Editing a nanobody against archaeal ribosomal protein uL24

The starting design is a nanobody that sits with its three binding loops (the CDRs) and part of its framework against uL24, a protein of the archaeal large ribosomal subunit. All structures and binding effects here are computed predictions, not measurements.

Target: MNSRKPSKQRKKIALATEKEILKMMKVRLSEKLREKYRTRSVSVRKGDSVKILRGDFAGIEGKIIETDRHNQKVTVEGVTKEKVSGEQMRVPVHVSNVEMTTMDTGDRWRSDKFKQKTETPEPSTTEEVK

Starting nanobody: QVQLQESGGGLVQPGGSLRLSCAASGLTSLILSMGWFRQAPGKEREFVAMIRWDDDSTDYADSVKGRFTISRDNGKNTVYLQMDSLKPEDTAVYYCAADVPEYIDPYSGEMKLSWGQGTQVTVSS

Folding the sequences together gives this model.
């Protein structure tokens, strides 16, 4: 009989899409980090430090400010250019052109988003039963 | 997904000690760091302590520095919080948290922590 329920297929596709998004945002690790974590790449996160490997901004190192999964790009501190108006504009860089030099695990633990009084941590990962 | 199980909470008199434990299971990736938050009734959840898995370096909230010690078990995915010289102000639900690279917001790239269910610590005479 038909074993292909639409809801199971949509859930499987959604999980694969999220996994594919994270895979597309993977950045290679520096030699030091590869030895420390025993892996070659990880998904880049806001606050990680990277070094630009090629292009007009090659050699610049800075923290990730924003990520753009749609275009597989990141914006990095110190990677800017001047607009016609005189303002500084951050220039997005493709994840394939950067190397992760530091994972920030200190400052992010103290983020204000974890101080939310009204949001209780999800104590269970099990689905709700009605 | 990563599951965190706390233990060791309870009732203790002021000046007493407790040791909290948190074991991580269901891992498909490495742990970058683990730690503890706490939330007292009517207050914001606050950071308590964390330990980095790569070099065992630690960070503490000022309110617990010198009284609490975070540590981990070599070869296990378990973190401990030794709480000494406990005060009534330390009364709260203590939550274990873990930073695992696969547990991030794929749209913003912001860190998401994995959370435990919490364990109650009550300091009362």
């Amino acid at each position: 009989m038909n074993s292909r329920k639409p809801s199971k297929q949509r859930k499987k596709i959604a999980l694969a899409t999220e996994k594919e998004i994270l895979k597309m945002m993977k950045v290679r690790l520096s030699e030091k980090l590869r030895e420390k974590y025993r892996t070659r790449s990880v998904s880049v996160r806001k606050g990680d430090s990277v070094k630009i490997l090629r292009g007009d901004f090659a050699g610049i190192e800075g923290k990730i400010i924003e990520t753009d999964r749609h275009n597989q790009k990141v914006t990095v501190e110190g990677v800017t250019k001047e607009k016609v108006s005189g303002e500084q504009m951050r220039v997005p860089v493709h994840v394939s052109n950067v190397e992760m030099t530091t994972m920030d695990t200190g400052d992010r633990w103290r983020s204000d988003k974890f101080k939310q009084k009204t949001e209780t941590p999800e104590p269970s990962t099990t689905e709700e039963v009605k | 997904q990563v599951q965190l199980q706390e233990s060791g909470g309870g009732l203790v008199q002021p000046g007493g000690s407790l040791r909290l434990s948190c074991a991580a299971s269901g891992l498909t990736s490495l742990i970058l760091s683990m730690g503890w938050f706490r939330q007292a009734p009517g207050k914001e959840r606050e950071f308590v302590a964390m330990i980095r898995w790569d070099d065992d370096s630690t960070d503490y909230a000022d309110s617990v520095k010198g009284r609490f010690t975070i540590s981990r078990d070599n070869g296990k995915n378990t973190v401990y919080l030794q709480m000494d010289s406990l005060k009534p102000e330390d009364t709260a639900v203590y939550y274990c948290a873990a930073d695992v690279p696969e547990y991030i917001d794929p749209y913003s790239g912001e860190m998401k922590l994995s959370w435990g269910q919490g364990t109650q610590v009550t300091v009362s005479s």

Numbering runs sequentially along each chain, without an antibody scheme. The target's Trp109, in a helix, is surrounded by the binder's Ser33, Phe37, Phe47, Met50, Ala97 and Leu113. CDR1 and CDR2 also meet the target's Tyr37, while CDR3 reaches its Leu22, Arg45 and Lys46.

Suppose D99G is swapped in. Is that an upgrade for binding? No, it is a predicted downgrade. The binder's Asp99, in CDR3, forms a salt bridge with the target's Arg45. Glycine removes the charge and loosens the backbone, either of which could matter. The variant has no reliable pose, so its contacts are unknown.

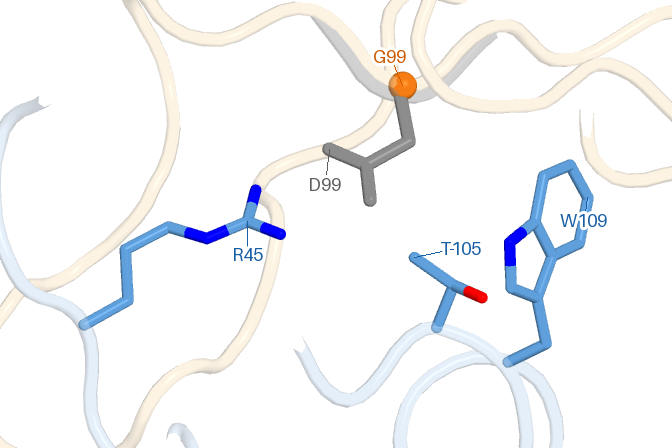
D99G overlaid on the earlier pose near target Arg45, Thr105 and Trp109, with the old side chain gray, the new one orange and target residues blue. These views use one predicted model apiece and draw its polar contacts as dashes; the discussion ignores those that don't recur across predictions.

Does the S33N/A98G/S108N variant retain less affinity than the running best? Yes, it is predicted to retain less. In CDR1, Ser33 hydrogen-bonds to the target's Trp109. In CDR3, Ala98 grazes that tryptophan and Ser108 brushes the target's Lys46 and Thr67. Asparagine may be too long at position 33, but the variant cannot be placed with confidence, and no edit can be singled out.

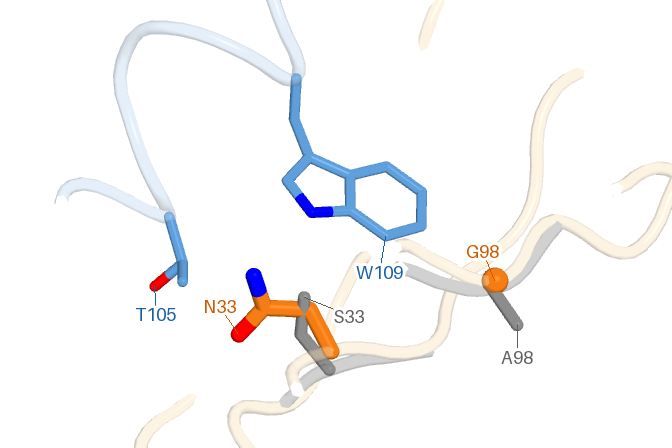
S33N and A98G overlaid on the earlier pose near target Thr105 and Trp109.

Does S33R/L113N impair binding? Yes, modelled binding is impaired. The binder's small Ser33 becomes long and charged, while CDR3's Leu113, which rests against the target's Trp109 and Phe114, becomes polar. Either change could spoil the fit around these rings, though no dependable pose emerges to show how.

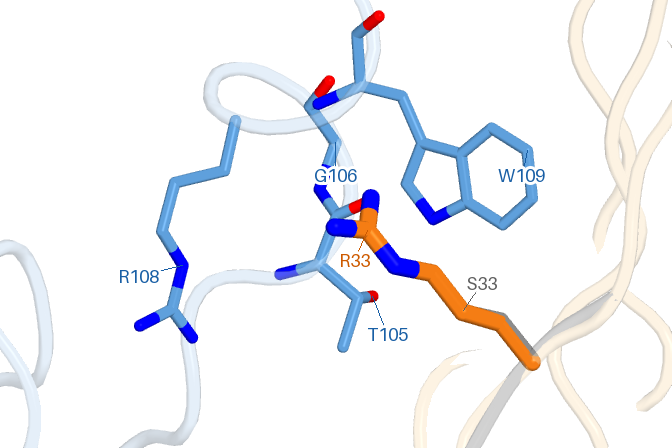
S33R overlaid on the earlier pose near target Thr105, Arg108 and Trp109.

Assume L113Y is introduced. Is binding predicted to drop? Yes, it is, and the variant's placement is uncertain. Tyrosine might seem a natural partner for the target's Trp109 and Phe114, but it is larger and flatter than leucine. This lone edit suggests that the binder's position 113 is sensitive to shape.

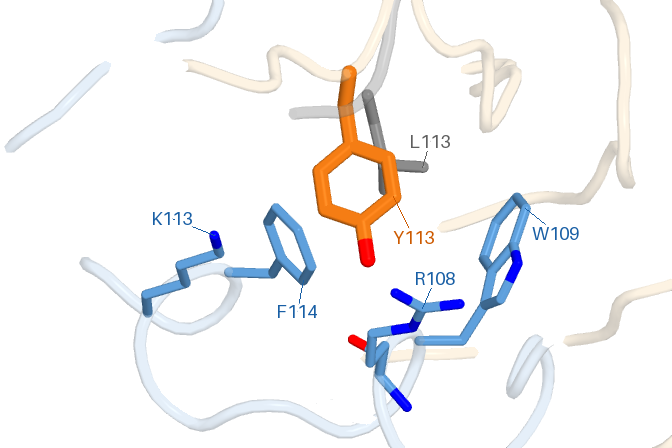
L113Y overlaid on the earlier pose near target Arg108, Trp109 and Phe114.

Would swapping in G35L be an upgrade? No, it is a computed downgrade, with no trustworthy pose. Gly35, in CDR1, only just reaches the target's Trp109. Its lack of a side chain may leave room for the ring, room that leucine would take up.

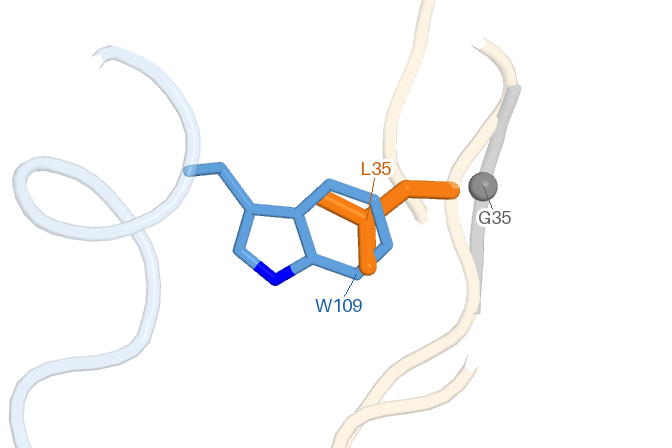
G35L overlaid on the earlier pose beside target Trp109.

Does S33N/D54N/A97G retain less affinity than the running best? Yes, less is expected. Asp54, in CDR2, forms a salt bridge with the target's Lys36 and a hydrogen bond with its Tyr37, and asparagine lacks the charge for that bridge. The other edits alter the binder's Ser33 and Ala97, both against the target's Trp109. The new pose is unresolved, as is each edit's share of the loss.

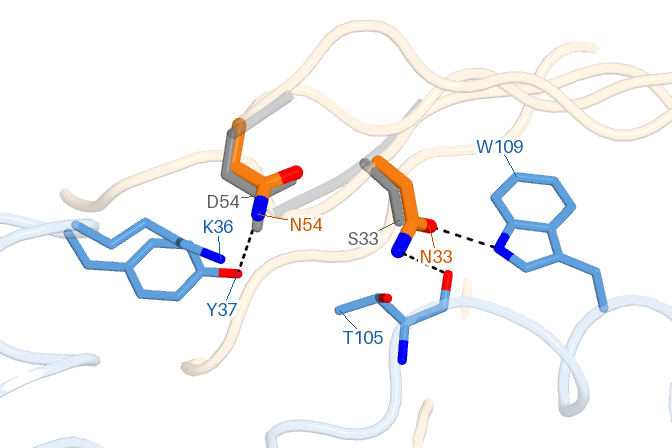
D54N and S33N with target Lys36, Tyr37, Thr105 and Trp109.

Does G109I impair binding? No, it improves predicted binding. Gly109, in CDR3, makes a backbone hydrogen bond with the target's Lys46. With isoleucine the pose shifts: the side chain nestles against the target's Tyr37, Thr39 and Val42, and the backbone pairs with that of target strand residues Ser41 and Ser43. Isoleucine is hydrophobic and favors extended backbones, which plausibly suits both roles.

Elsewhere, the binder's Asp99 and Asp105 gain salt bridges to the target's Arg108 and Lys26, respectively, while the binder's Leu32 and Asp54 let go of target Tyr37. The G109I variant becomes the running best.

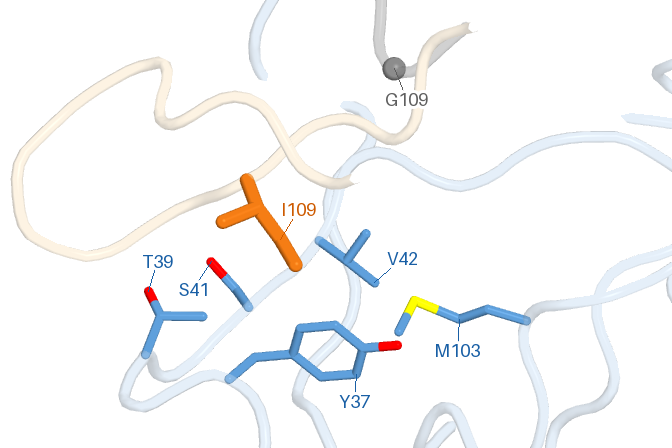
G109I with target Tyr37, Thr39, Ser41 and Val42, the old binder overlaid on the new pose.

Assume D59N/Y103I/L113V is introduced. Is binding predicted to drop? Yes, sharply. At CDR2 position 59, a salt bridge to the target's Arg110 becomes only a hydrogen bond. In CDR3, Tyr103 hydrogen-bonds to the backbone of target Tyr37, whereas isoleucine finds no lasting contact. The shorter Val113 keeps the target's Phe114 but loses its Trp109. Each edit gives something up, so all may contribute.

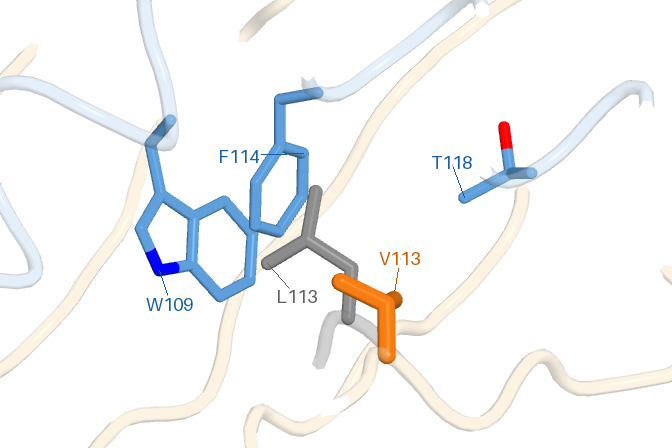
L113V with target Trp109, Phe114 and Thr118.

Suppose M34Y/P106R/S108V is swapped in. Is that an upgrade? Yes, a predicted upgrade. In CDR3, Ser108 hydrogen-bonds to the target's Lys26 and Ser41, whereas valine lies against both and adds the target's Val42, a nonpolar match. CDR1 position 34 only skims target Trp109 before and after, and Arg106 makes no consistent contact where proline grazed target Thr39. The binder's Asp105 trades its bridge to target Lys26 for contact with target Lys23. Valine is a plausible source of the gain, but is not tested alone. All three edits join the running best.

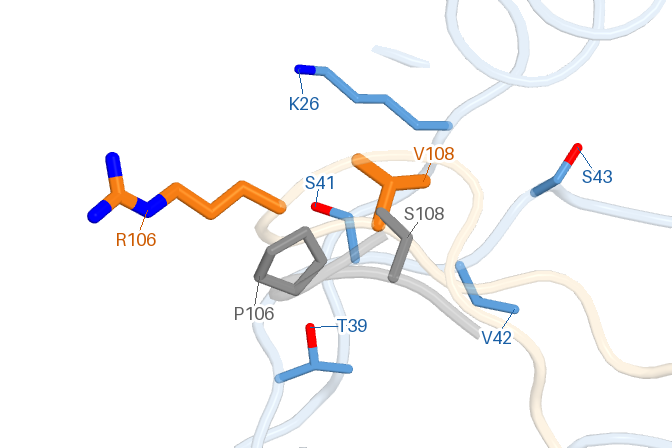
S108V and P106R with target Lys26, Thr39, Ser41 and Val42.

Does the G35I variant retain less affinity than the running best? Yes, far less in the prediction, and no convincing pose is found. The binder's Gly35 still lies at the edge of the target's Trp109. Isoleucine and leucine both lose here, which suggests that a bulky side chain crowds the ring or disturbs the nanobody around it.

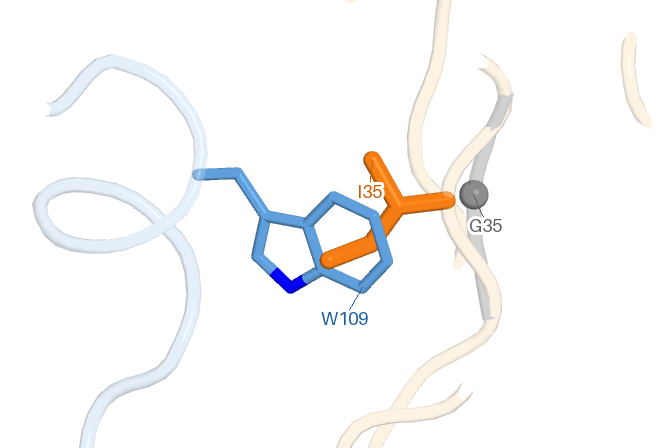
G35I overlaid on the earlier pose beside target Trp109.

Does L30Y/I104Y impair binding? Yes, computed binding is impaired. In CDR1, Tyr30 keeps leucine's contact with the target's Tyr37 and adds its Lys36 and Glu128. In CDR3, Ile104 touches the target's helical Leu22 and Lys23, whereas tyrosine moves to its Thr17, Glu20, Ile21 and Met24. The binder's Asp105 also loses target Lys23, and its Val108 loses target Ser41. The larger rings may unsettle CDR3, but with gains and losses mixed, the contacts do not clearly explain the result.

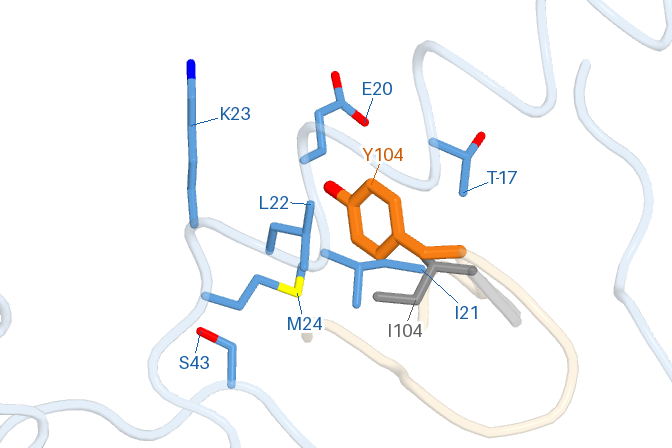
I104Y with target Thr17, Glu20, Ile21, Leu22, Lys23 and Met24.

Assume I109V/E110D/L113E is introduced. Is binding predicted to drop? Yes, steeply, leaving no credible pose. All three edits lie in CDR3. Valine trims the side chain that meets the target's Tyr37, Thr39 and Val42, aspartate shortens the one against its Leu22, and glutamate puts a charge where leucine meets its Trp109 and Phe114. Burying that charge could be costly, but the effects cannot be separated.

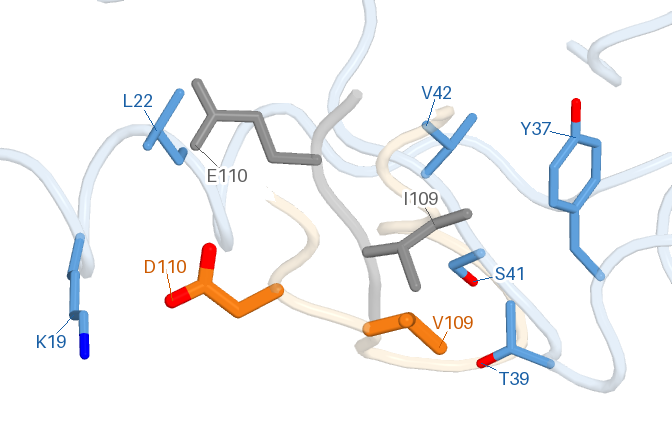
I109V and E110D overlaid on the earlier pose near target Leu22, Tyr37, Thr39 and Val42.

Would swapping in Y34M/V108Y be an upgrade? Yes, a modelled upgrade. The binder's position 34 returns to methionine, still scarcely touching the target's Trp109. Like valine, the binder's Tyr108 meets target Lys26 and Val42, but it also reaches target Lys23 and hydrogen-bonds to target Ser43 and, through its backbone, Thr39. A ring with a hydroxyl seems well suited to lysine's carbon chain and a nearby serine, although this edit is not isolated.

The pose shifts: the binder's Ser33 and Asp99 gain hydrogen bonds to target Thr105, while its Tyr60 loses target Arg110 and its Ile104 loses target Leu22. Both edits are carried forward.

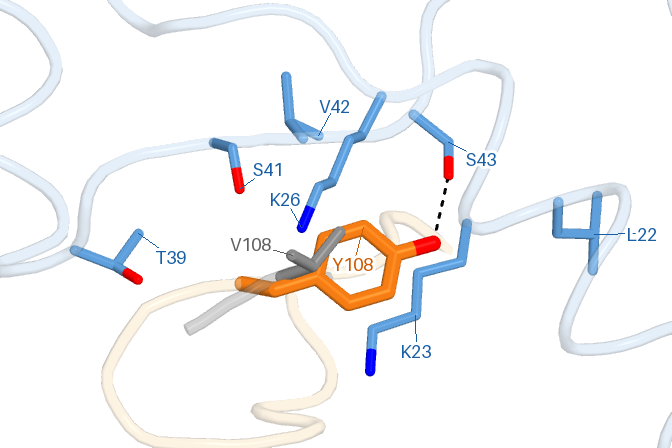
V108Y with target Lys23, Lys26, Thr39, Val42 and Ser43.

Does D105E retain less affinity than the running best? Yes, much less is predicted. Asp105, in CDR3, now forms a salt bridge with the target's Lys23. Glutamate keeps the charge but adds a carbon, so reach or loop shape probably matters as well. The variant's pose is too uncertain to tell which.

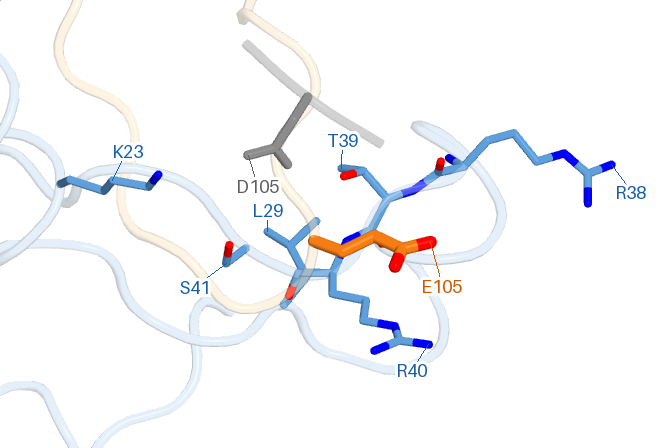
D105E overlaid on the earlier pose near target Lys23, Arg38, Thr39 and Arg40.

Does E110R/L113F impair binding? Yes, predicted binding is badly impaired. In CDR3, Glu110 lies against the target's Leu22, whereas arginine holds no stable contact. Phe113 keeps leucine's contacts with target Arg108 and Trp109 and adds target Phe114. The pose shifts, however, and the binder's Tyr108 loses target Lys23 and Ser43. Reversing a charge near a lysine-rich surface could be responsible, as could the larger ring.

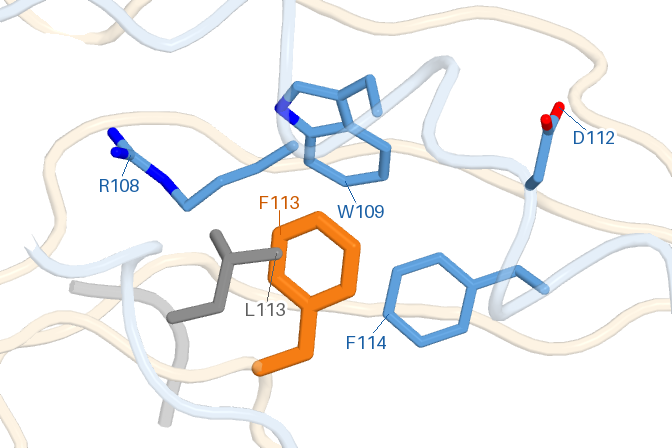
L113F with target Arg108, Trp109 and Phe114.

The best design overall comes from the Y34M/V108Y step. It differs from the start by P106R/S108Y/G109I, all in CDR3, and is predicted to bind far better, with a confidently modelled interface.

Final nanobody: QVQLQESGGGLVQPGGSLRLSCAASGLTSLILSMGWFRQAPGKEREFVAMIRWDDDSTDYADSVKGRFTISRDNGKNTVYLQMDSLKPEDTAVYYCAADVPEYIDRYYIEMKLSWGQGTQVTVSS

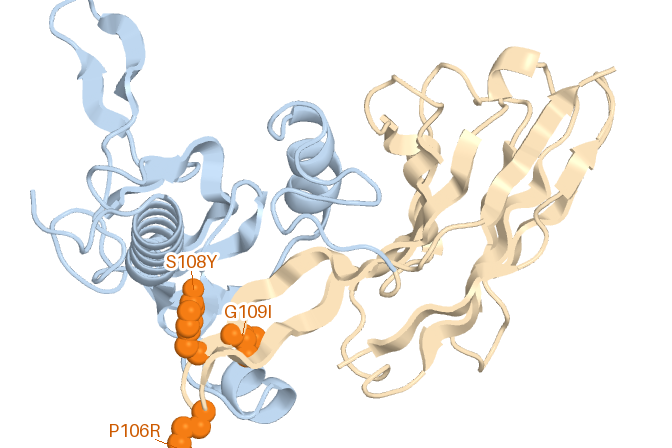
The whole final complex, with the target pale blue, the binder pale orange and side chains that differ from the start as orange spheres.

Against this target, the predictions favor a CDR3 that runs along the stretch from target Thr39 to Ser43, with binder residues 106 to 109 supplying backbone hydrogen bonds. They favor hydrophobic isoleucine at binder position 109, against target Tyr37, Thr39 and Val42, the only gain traced to a single edit. At binder position 108 they favor tyrosine, spanning target Lys23, Lys26 and Ser43. Short acidic side chains at binder positions 99 and 105 suit the target's Arg108 and Lys23, respectively.

Around the target's Trp109, the predictions favor keeping the binder's small Ser33, Gly35 and Ala97 and its hydrophobic Phe37, Phe47, Met50 and Leu113. Every variant that replaces Ser33 or Leu113 loses ground, though mostly alongside other edits. The clearest things to avoid in the binder are bulk at position 35, tyrosine at 113, glycine at 99 and a longer acid at 105.